# Substitutions in a minibinder against a Treponema SLH domain protein

The target was an SLH domain protein from Treponema: MKKMCVLPAVFVLCVTAYAQRADFVTRLIAADKATYGEVCYLSAVYQGFVGENASYEDALHALVQKGQVNFRADVNGAVTLQELSWLMAKLWDIKGGLMYRATKQSARYTFRQFKVDGILPATADPSKKASGSDVLNMYTACLRTYGGAE

The starting binder was: SPAAERKARYIALNRRSSAAFLESAEDPETKRMSPDEKARSARRLLRDLGVDVDFVPLEDLREAFAGSKTATTALWALGGILSRVDEAAQ

The predicted pose of the binder on its target:
Amino acid sequence: MKKMCVLPAVFVLCVTAYAQRADFVTRLIAADKATYGEVCYLSAVYQGFVGENASYEDALHALVQKGQVNFRADVNGAVTLQELSWLMAKLWDIKGGLMYRATKQSARYTFRQFKVDGILPATADPSKKASGSDVLNMYTACLRTYGGAE
Amino acid sequence: SPAAERKARYIALNRRSSAAFLESAEDPETKRMSPDEKARSARRLLRDLGVDVDFVPLEDLREAFAGSKTATTALWALGGILSRVDEAAQ
């Protein structure tokens, strides 16, 4: 068997697999309203609780087991900016001030911390339903702000 | 409508870039690079794919790689960065 014949077939399979892995981010960008499934998938994969081939329901379940998502959350339900902030904050070790630490990182206080830290504008509405772009923009801002911490 | 056209361009740009980005980021030589080297390499890749890299700050890419442990998590950051490119070009 010639090595060159094997290498072309492996290359084609790898390119196809990369396109499939990229589909999540492309589909999320197109979403006018991000769902709990999508946000939980991003969060659970980032935290290593599930693999990249996990279902949205598996991802949501994993976060429920960790106490990060309410067990009544609907995998197809929309996510508000406040809820999104709570889920994003789980991905990094955010120091915050004494009040942030004392409240055990409540969703409301997390949203305020994100405004203080410049993740969100001061005028951000906590009840706004996040678009898929809002998810990626918040993720990227958090990565930039917290990703090198500690 | 103009808004729908911008969104369609952003989706197309992201789709075109994402698979190539993952392939490059998973390359063992790329994995050994510093975040700064990875950012420069990714910016060249984007330019070769037709992205106007004047709107892709090197600092944003460097921070994305510095904060990301895997190619997949870096790709998600690229999605956020590219959304700003489309808005800035408008």

All structures and binding changes described here were computational predictions, not observations.

## Helix 1 and its neighbours

Trial 1 swapped Arg15→Glu and Glu26→Pro into the binder, and predicted binding ended up far weaker than at the start. Binder Arg15 had rested against target Thr26, while binder Glu26 had touched target Tyr18 and formed a salt bridge with target Arg21. Neither replacement kept these contacts. Proline, which lacks a backbone amide hydrogen, may also have disturbed the helix.

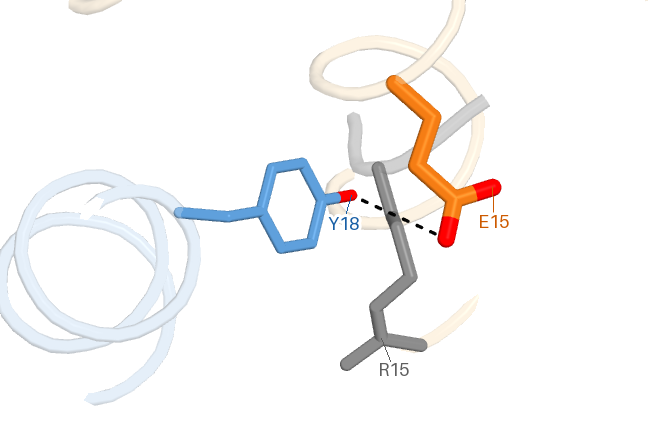
Arg15→Glu near target Tyr18, with the old binder laid onto the new pose (old side chain gray, new orange, target residues blue). Dashes in these pictures mark polar contacts in a single prediction; only those that persist from model to model count as bonds in the text.

For the Ile11→Thr, Leu22→Met, Glu23→Asp and Glu26→Arg variant of trial 2, predicted affinity fell far below that of the starting design. No reliable pose emerged. The last three positions had all touched target Tyr18, and the charge reversal at 26 plausibly repelled target Arg21.

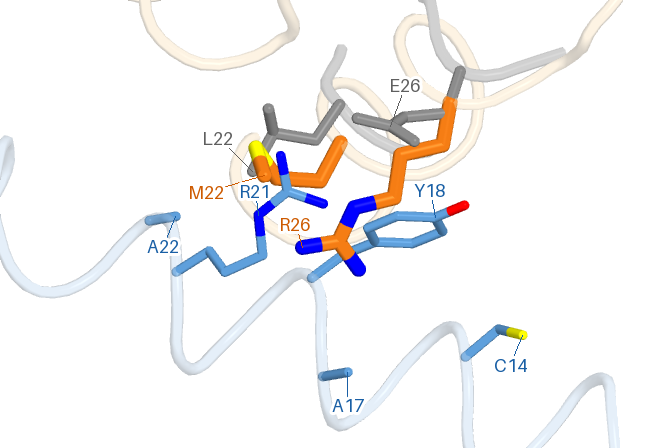
Leu22→Met and Glu26→Arg laid onto the earlier pose, near target Tyr18, Arg21 and Ala22.

Introduced into the starting binder in trial 3, Asn14→Met, Arg15→His, Leu75→Val and Ile81→Tyr were a large setback for predicted binding. The first three positions had lain against target Ala22, Val25, Thr26 and Ile29, along one helical face. The new complex was too uncertain to reveal which change mattered.

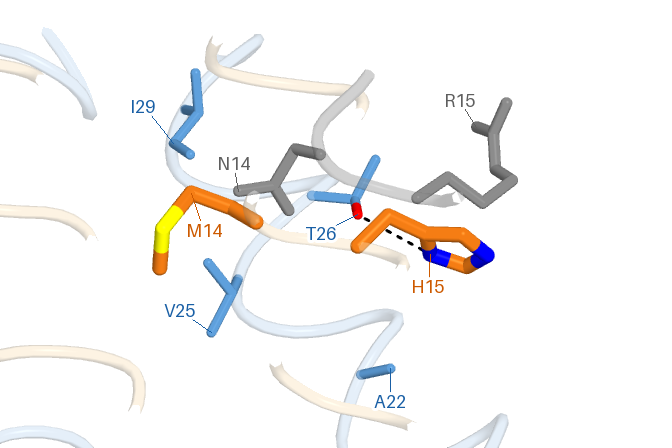
Asn14→Met and Arg15→His beside target Ala22, Val25, Thr26 and Ile29.

## Helices 1 and 4 and the two ends of the target

All told, the Ala19→Leu and Gly67→Tyr variant of trial 4 was predicted to bind more strongly, and it became the best design so far. Both original residues had only grazed the target. Binder Leu19 now packed against target Tyr18 and Ala22, and binder Tyr67 covered target Leu143, Arg144, Gly147 and Gly148. Binder Arg15 also traded target Thr26 for a salt bridge with target Asp23. The larger side chains probably buried more surface, though neither was tested alone.

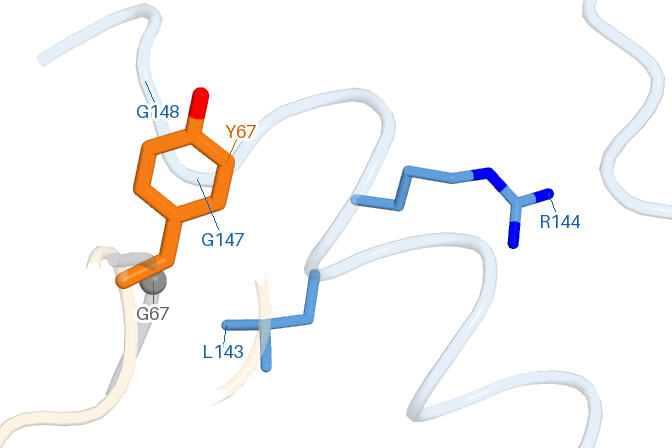
Gly67→Tyr beside target Leu143, Arg144, Gly147 and Gly148.

Trial 5 compared Leu19→Val, Glu26→Phe, Tyr67→Phe and Ser83→Glu with this new design, and the computed outcome was strongly negative. The shorter valine scarcely reached target Tyr18, the salt bridge to target Arg21 vanished, and binder Phe67, lacking the hydroxyl, no longer touched target Arg144.

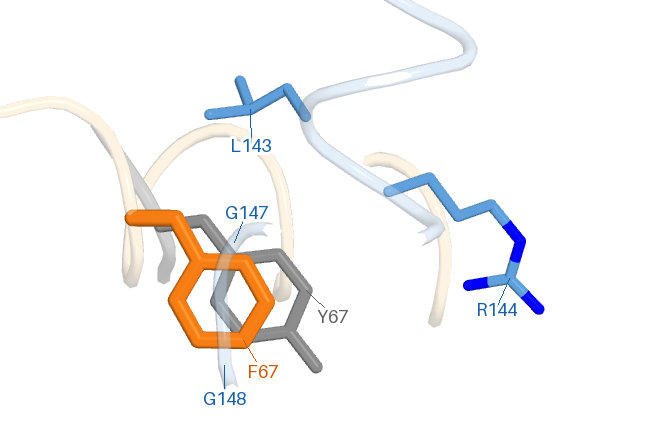
Tyr67→Phe with target Leu143, Arg144, Gly147 and Gly148.

With Lys7→Ile, Asn14→Gln, Arg15→His and Glu23→Tyr swapped in for trial 6, modelled binding ended up much weaker. None of the new side chains held a steady contact. Packing against target Ile29 was lost, as was the salt bridge to target Asp23, which a short, mostly neutral histidine would struggle to replace.

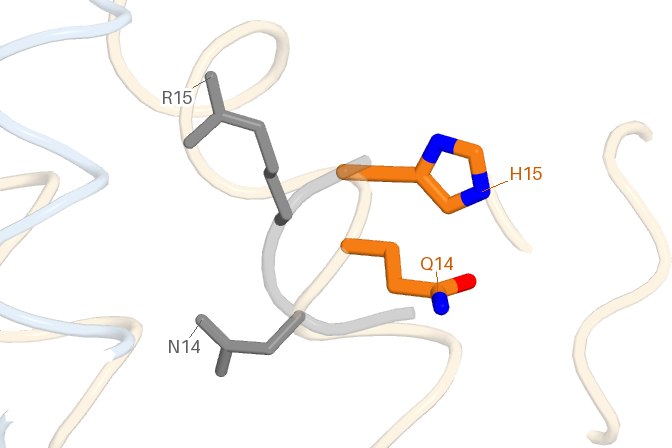
Arg15→His and Asn14→Gln, with the old binder laid onto the new pose.

For the Tyr67→Asp, Trp76→Phe, Gly80→Ala and Ser83→Arg variant of trial 7, expected affinity fell sharply. Aspartate gave up the ring's packing against target Leu143 and Arg144. Binder Trp76 had occupied a hydrophobic pocket formed by target Phe24, Leu42, Val45, Tyr46 and Tyr139. Phenylalanine sat differently, exchanging target Val45 and Tyr46 for Leu28 and Leu136.

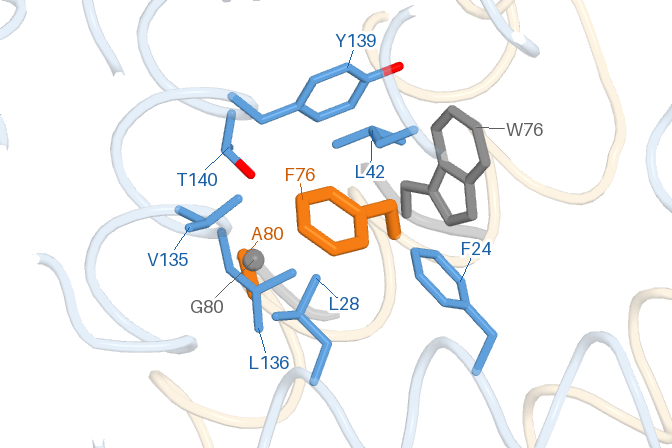
Trp76→Phe and Gly80→Ala among target Phe24, Leu28, Leu42, Leu136 and Tyr139.

Introduced in trial 8, Arg15→Asn, Glu23→Trp, Ala64→Trp and Tyr67→Val were a severe setback for computed binding. The binder could not be placed with confidence. Removing both the charge that paired with target Asp23 and the ring over target Leu143 may have contributed, as may the bulk of two new tryptophans.

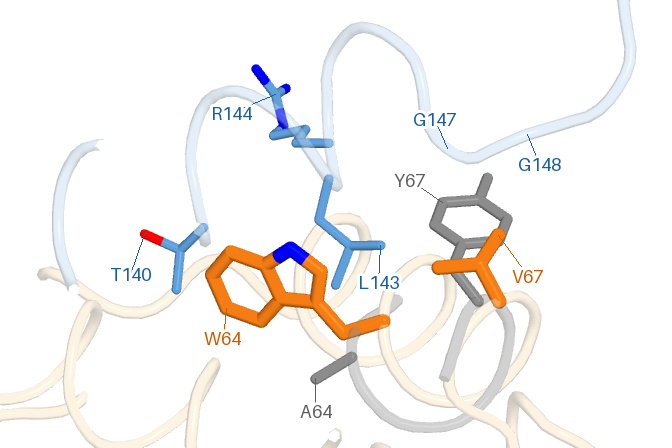
Tyr67→Val and Ala64→Trp near target Thr140, Leu143 and Arg144.

Overall, the Ser24→Gln variant of trial 9 was predicted to bind more strongly and became the best design so far. Neither side chain touched the target steadily, and binder Ser83 lost its hydrogen bond to target Asn137, so the contacts did not explain the gain.

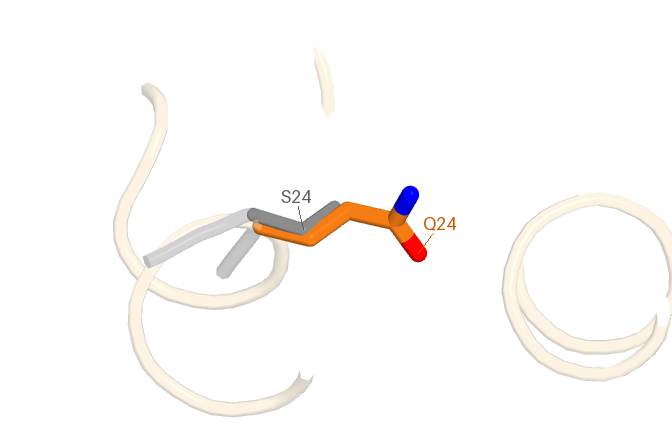
Ser24→Gln on the binder, with no target residue close enough to draw.

Trial 10 set Tyr10→Leu, Leu19→Glu, Glu63→Gln and Trp76→Phe against that design, with a negative computed outcome. Binder Leu10 still reached target Ile29, but Glu19 abandoned target Tyr18 and Ala22, a patch probably ill suited to a charge. Binder Gln63 only brushed target Arg144, Phe76 missed target Tyr46, and the salt bridge to target Arg21 disappeared.

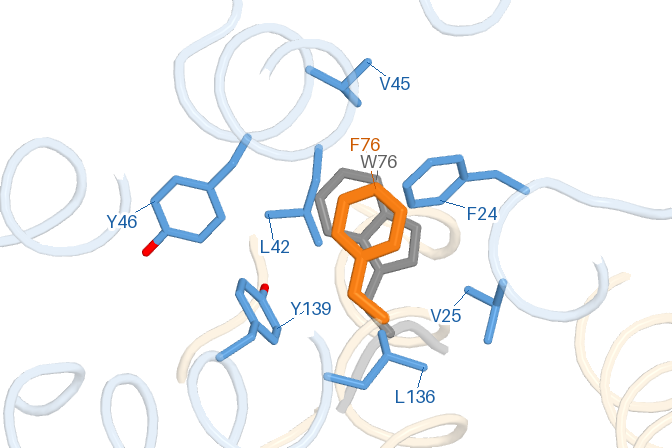
Trp76→Phe among target Phe24, Val25, Leu42, Val45, Tyr46 and Tyr139.

Swapping in Leu22→Arg and Tyr67→His in trial 11 left predicted binding far weaker. The new residues made hydrogen bonds to target Tyr18 and the backbone of target Gly147, respectively. These apparently did not offset the losses: histidine no longer covered target Arg144 or Gly148, and binder Arg15 parted from target Asp23.

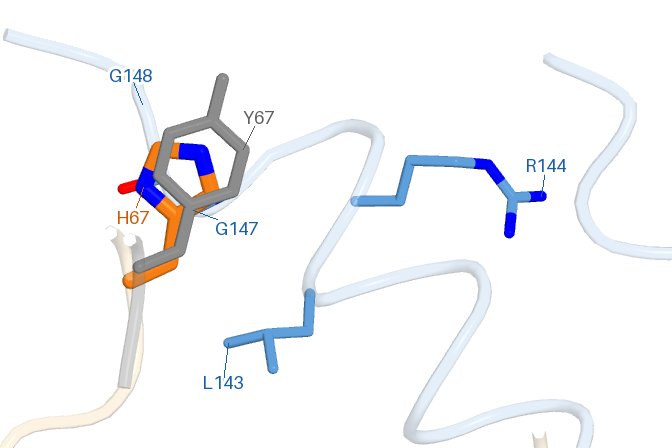
Tyr67→His beside target Leu143, Arg144, Gly147 and Gly148.

For the Asn14→Asp and Tyr67→Met variant of trial 12, modelled affinity fell. Aspartate lost the contact with target Ile29. Methionine kept target Leu143 and Gly147 but not Arg144 or Gly148, suggesting that a flexible chain covered this surface less well than tyrosine.

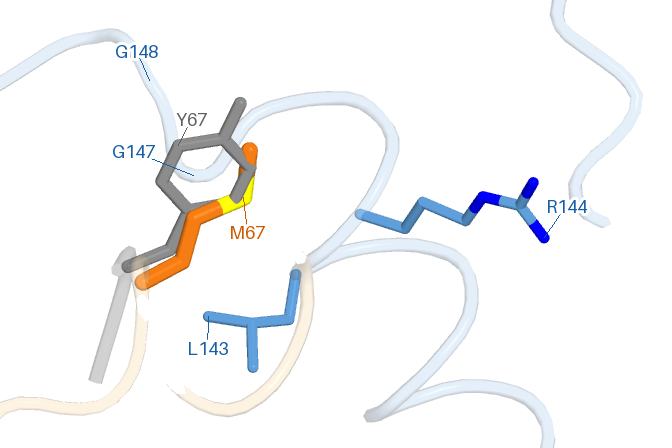
Tyr67→Met with target Leu143, Arg144, Gly147 and Gly148.

## The binding faces of helices 1 and 5

Introduced in trial 13, Ser18→Val, Phe55→Tyr, Ala77→Met and Ala89→Gln improved predicted binding, and all four were carried forward. Binder Ala77 had offered a backbone hydrogen bond to target Thr140, whereas methionine packed against target Tyr139 and Leu143. Valine retained the contact with target Ala22, and binder positions 55 and 89 made no steady contact. Binder Ala66 gained a backbone hydrogen bond with target Glu150. Added hydrophobic packing was a plausible cause, but no substitution was isolated.

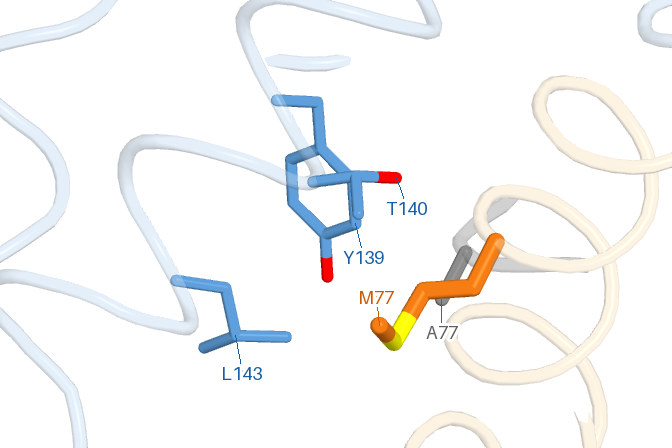
Ala77→Met beside target Tyr139, Thr140 and Leu143.

All told, the Val18→Tyr, Glu23→Val, Ser68→Gly and Leu75→Glu variant of trial 14 was expected to bind far more weakly than the best design so far. It yielded no dependable pose. Binder Leu75 had lain against target Arg21 and Val25, and burying a carboxylate beside that valine may have been costly.

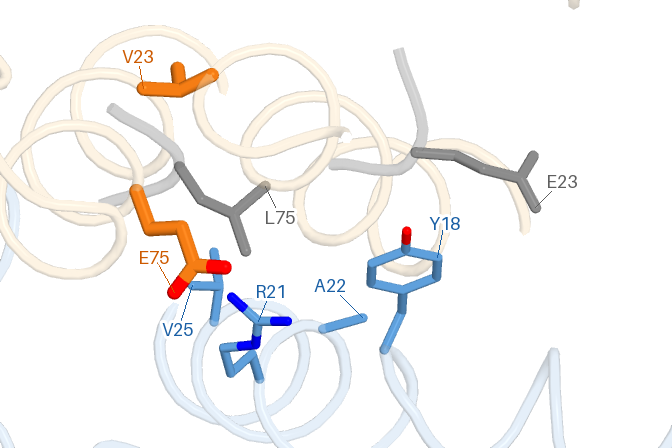
Leu75→Glu and Glu23→Val laid onto the earlier pose, near target Tyr18, Arg21 and Val25.

Trial 15 tested Val18→Phe and Asp86→Tyr, and the computed outcome was about flat. Phenylalanine reached beyond target Ala22 to Val25, Thr26 and Ile29, while the tyrosine found no steady partner. However, binder Asn14, Arg15 and Leu82 lost their packing on that same stretch, so the ring may simply have displaced existing contacts.

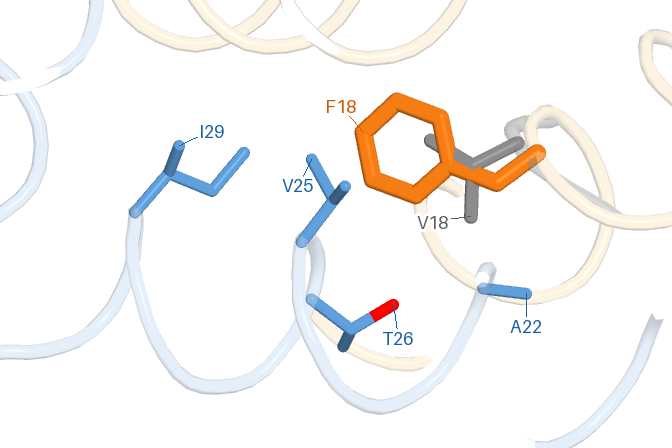
Val18→Phe with target Ala22, Val25, Thr26 and Ile29.

With Arg15→Met, Leu19→Ile, Glu63→Val and Arg84→Lys swapped in for trial 16, predicted binding ended up much weaker. The pose shifted. Methionine and valine could not keep the salt bridges to target Asp23 and Arg144, isoleucine lost target Ala22, and lysine dropped the hydrogen bond to target Asn137. New packing against target Tyr46 apparently did not compensate.

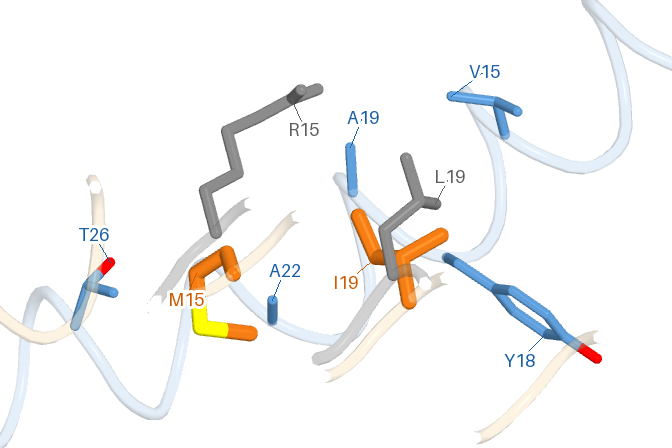
Arg15→Met and Leu19→Ile near target Tyr18, Ala22 and Thr26, with the old binder laid onto the new pose.

## The hydrophobic pocket and its rim

For the Met33→Leu and Trp76→Tyr variant of trial 17, predicted affinity fell. Binder position 33 had no steady contact before or after. Tyrosine gained target Val25 but lost target Val45 and Tyr46, so a poorer fit in the pocket was the likelier explanation.

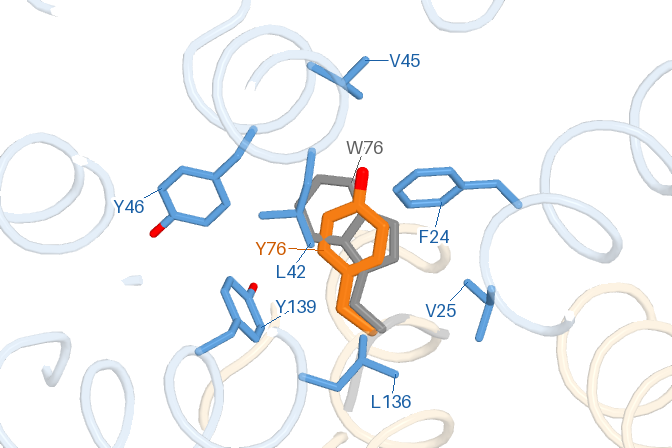
Trp76→Tyr among target Phe24, Val25, Leu42, Val45, Tyr46 and Tyr139.

Introduced in trial 18, Trp76→Phe and Met77→Asp were roughly neutral for modelled binding and were not kept. Phenylalanine held most pocket contacts, exchanging target Tyr46 for Tyr41. Aspartate lost target Tyr139 but still touched Leu143, adding a hydrogen bond to target Thr140 and a salt bridge with target Arg144. These polar contacts may have offset any cost of the smaller ring.

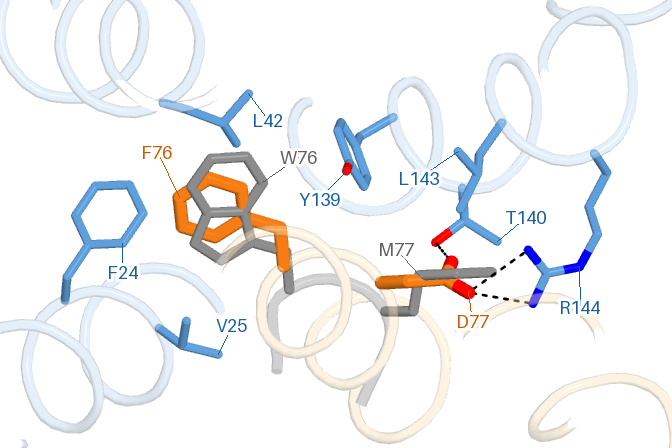
Trp76→Phe and Met77→Asp near target Phe24, Leu42, Tyr139, Thr140 and Arg144.

## The whole interface

The best design overall came from trial 13 and was predicted to bind far better than the start. It carried Ser18→Val, Ala19→Leu, Ser24→Gln, Phe55→Tyr, Gly67→Tyr, Ala77→Met and Ala89→Gln.

Its sequence was: SPAAERKARYIALNRRSVLAFLEQAEDPETKRMSPDEKARSARRLLRDLGVDVDYVPLEDLREAFAYSKTATTALWMLGGILSRVDEAQQ

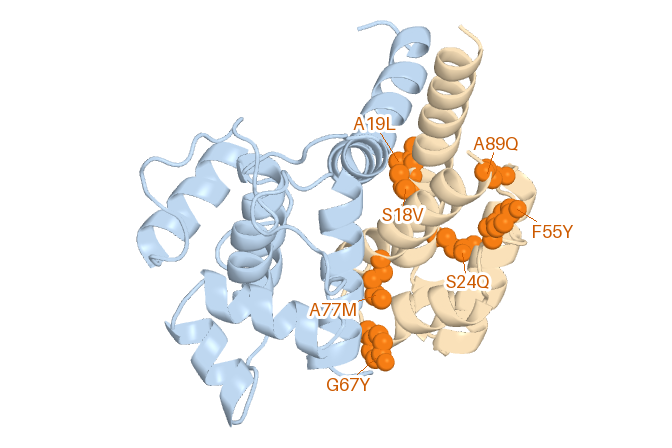
The final complex, with the target pale blue, the binder pale orange and side chains that differ from the start as orange spheres.

The predictions favored a binder that covered three largely hydrophobic sites: Leu19 and Leu22 around target Tyr18, Tyr67 over target Leu143 and the adjoining loop, and Trp76 in the pocket, flanked by Leu75. They also favored complementary charges, with binder Arg15 facing target Asp23, Glu26 facing target Arg21, and Asp60 and Glu63 facing target Arg144. Binder Gln24 helped without a steady contact. Position 18 accommodated valine or phenylalanine, and position 77 took methionine or, alongside Phe76, aspartate.

The predictions disfavored variants that removed those salt bridges, replaced binder Leu19 or Tyr67, put charges at 19, 22 or 75, or placed tyrosine at 76. Because those substitutions always came with others, the evidence was stronger for the overall pattern than for any single residue.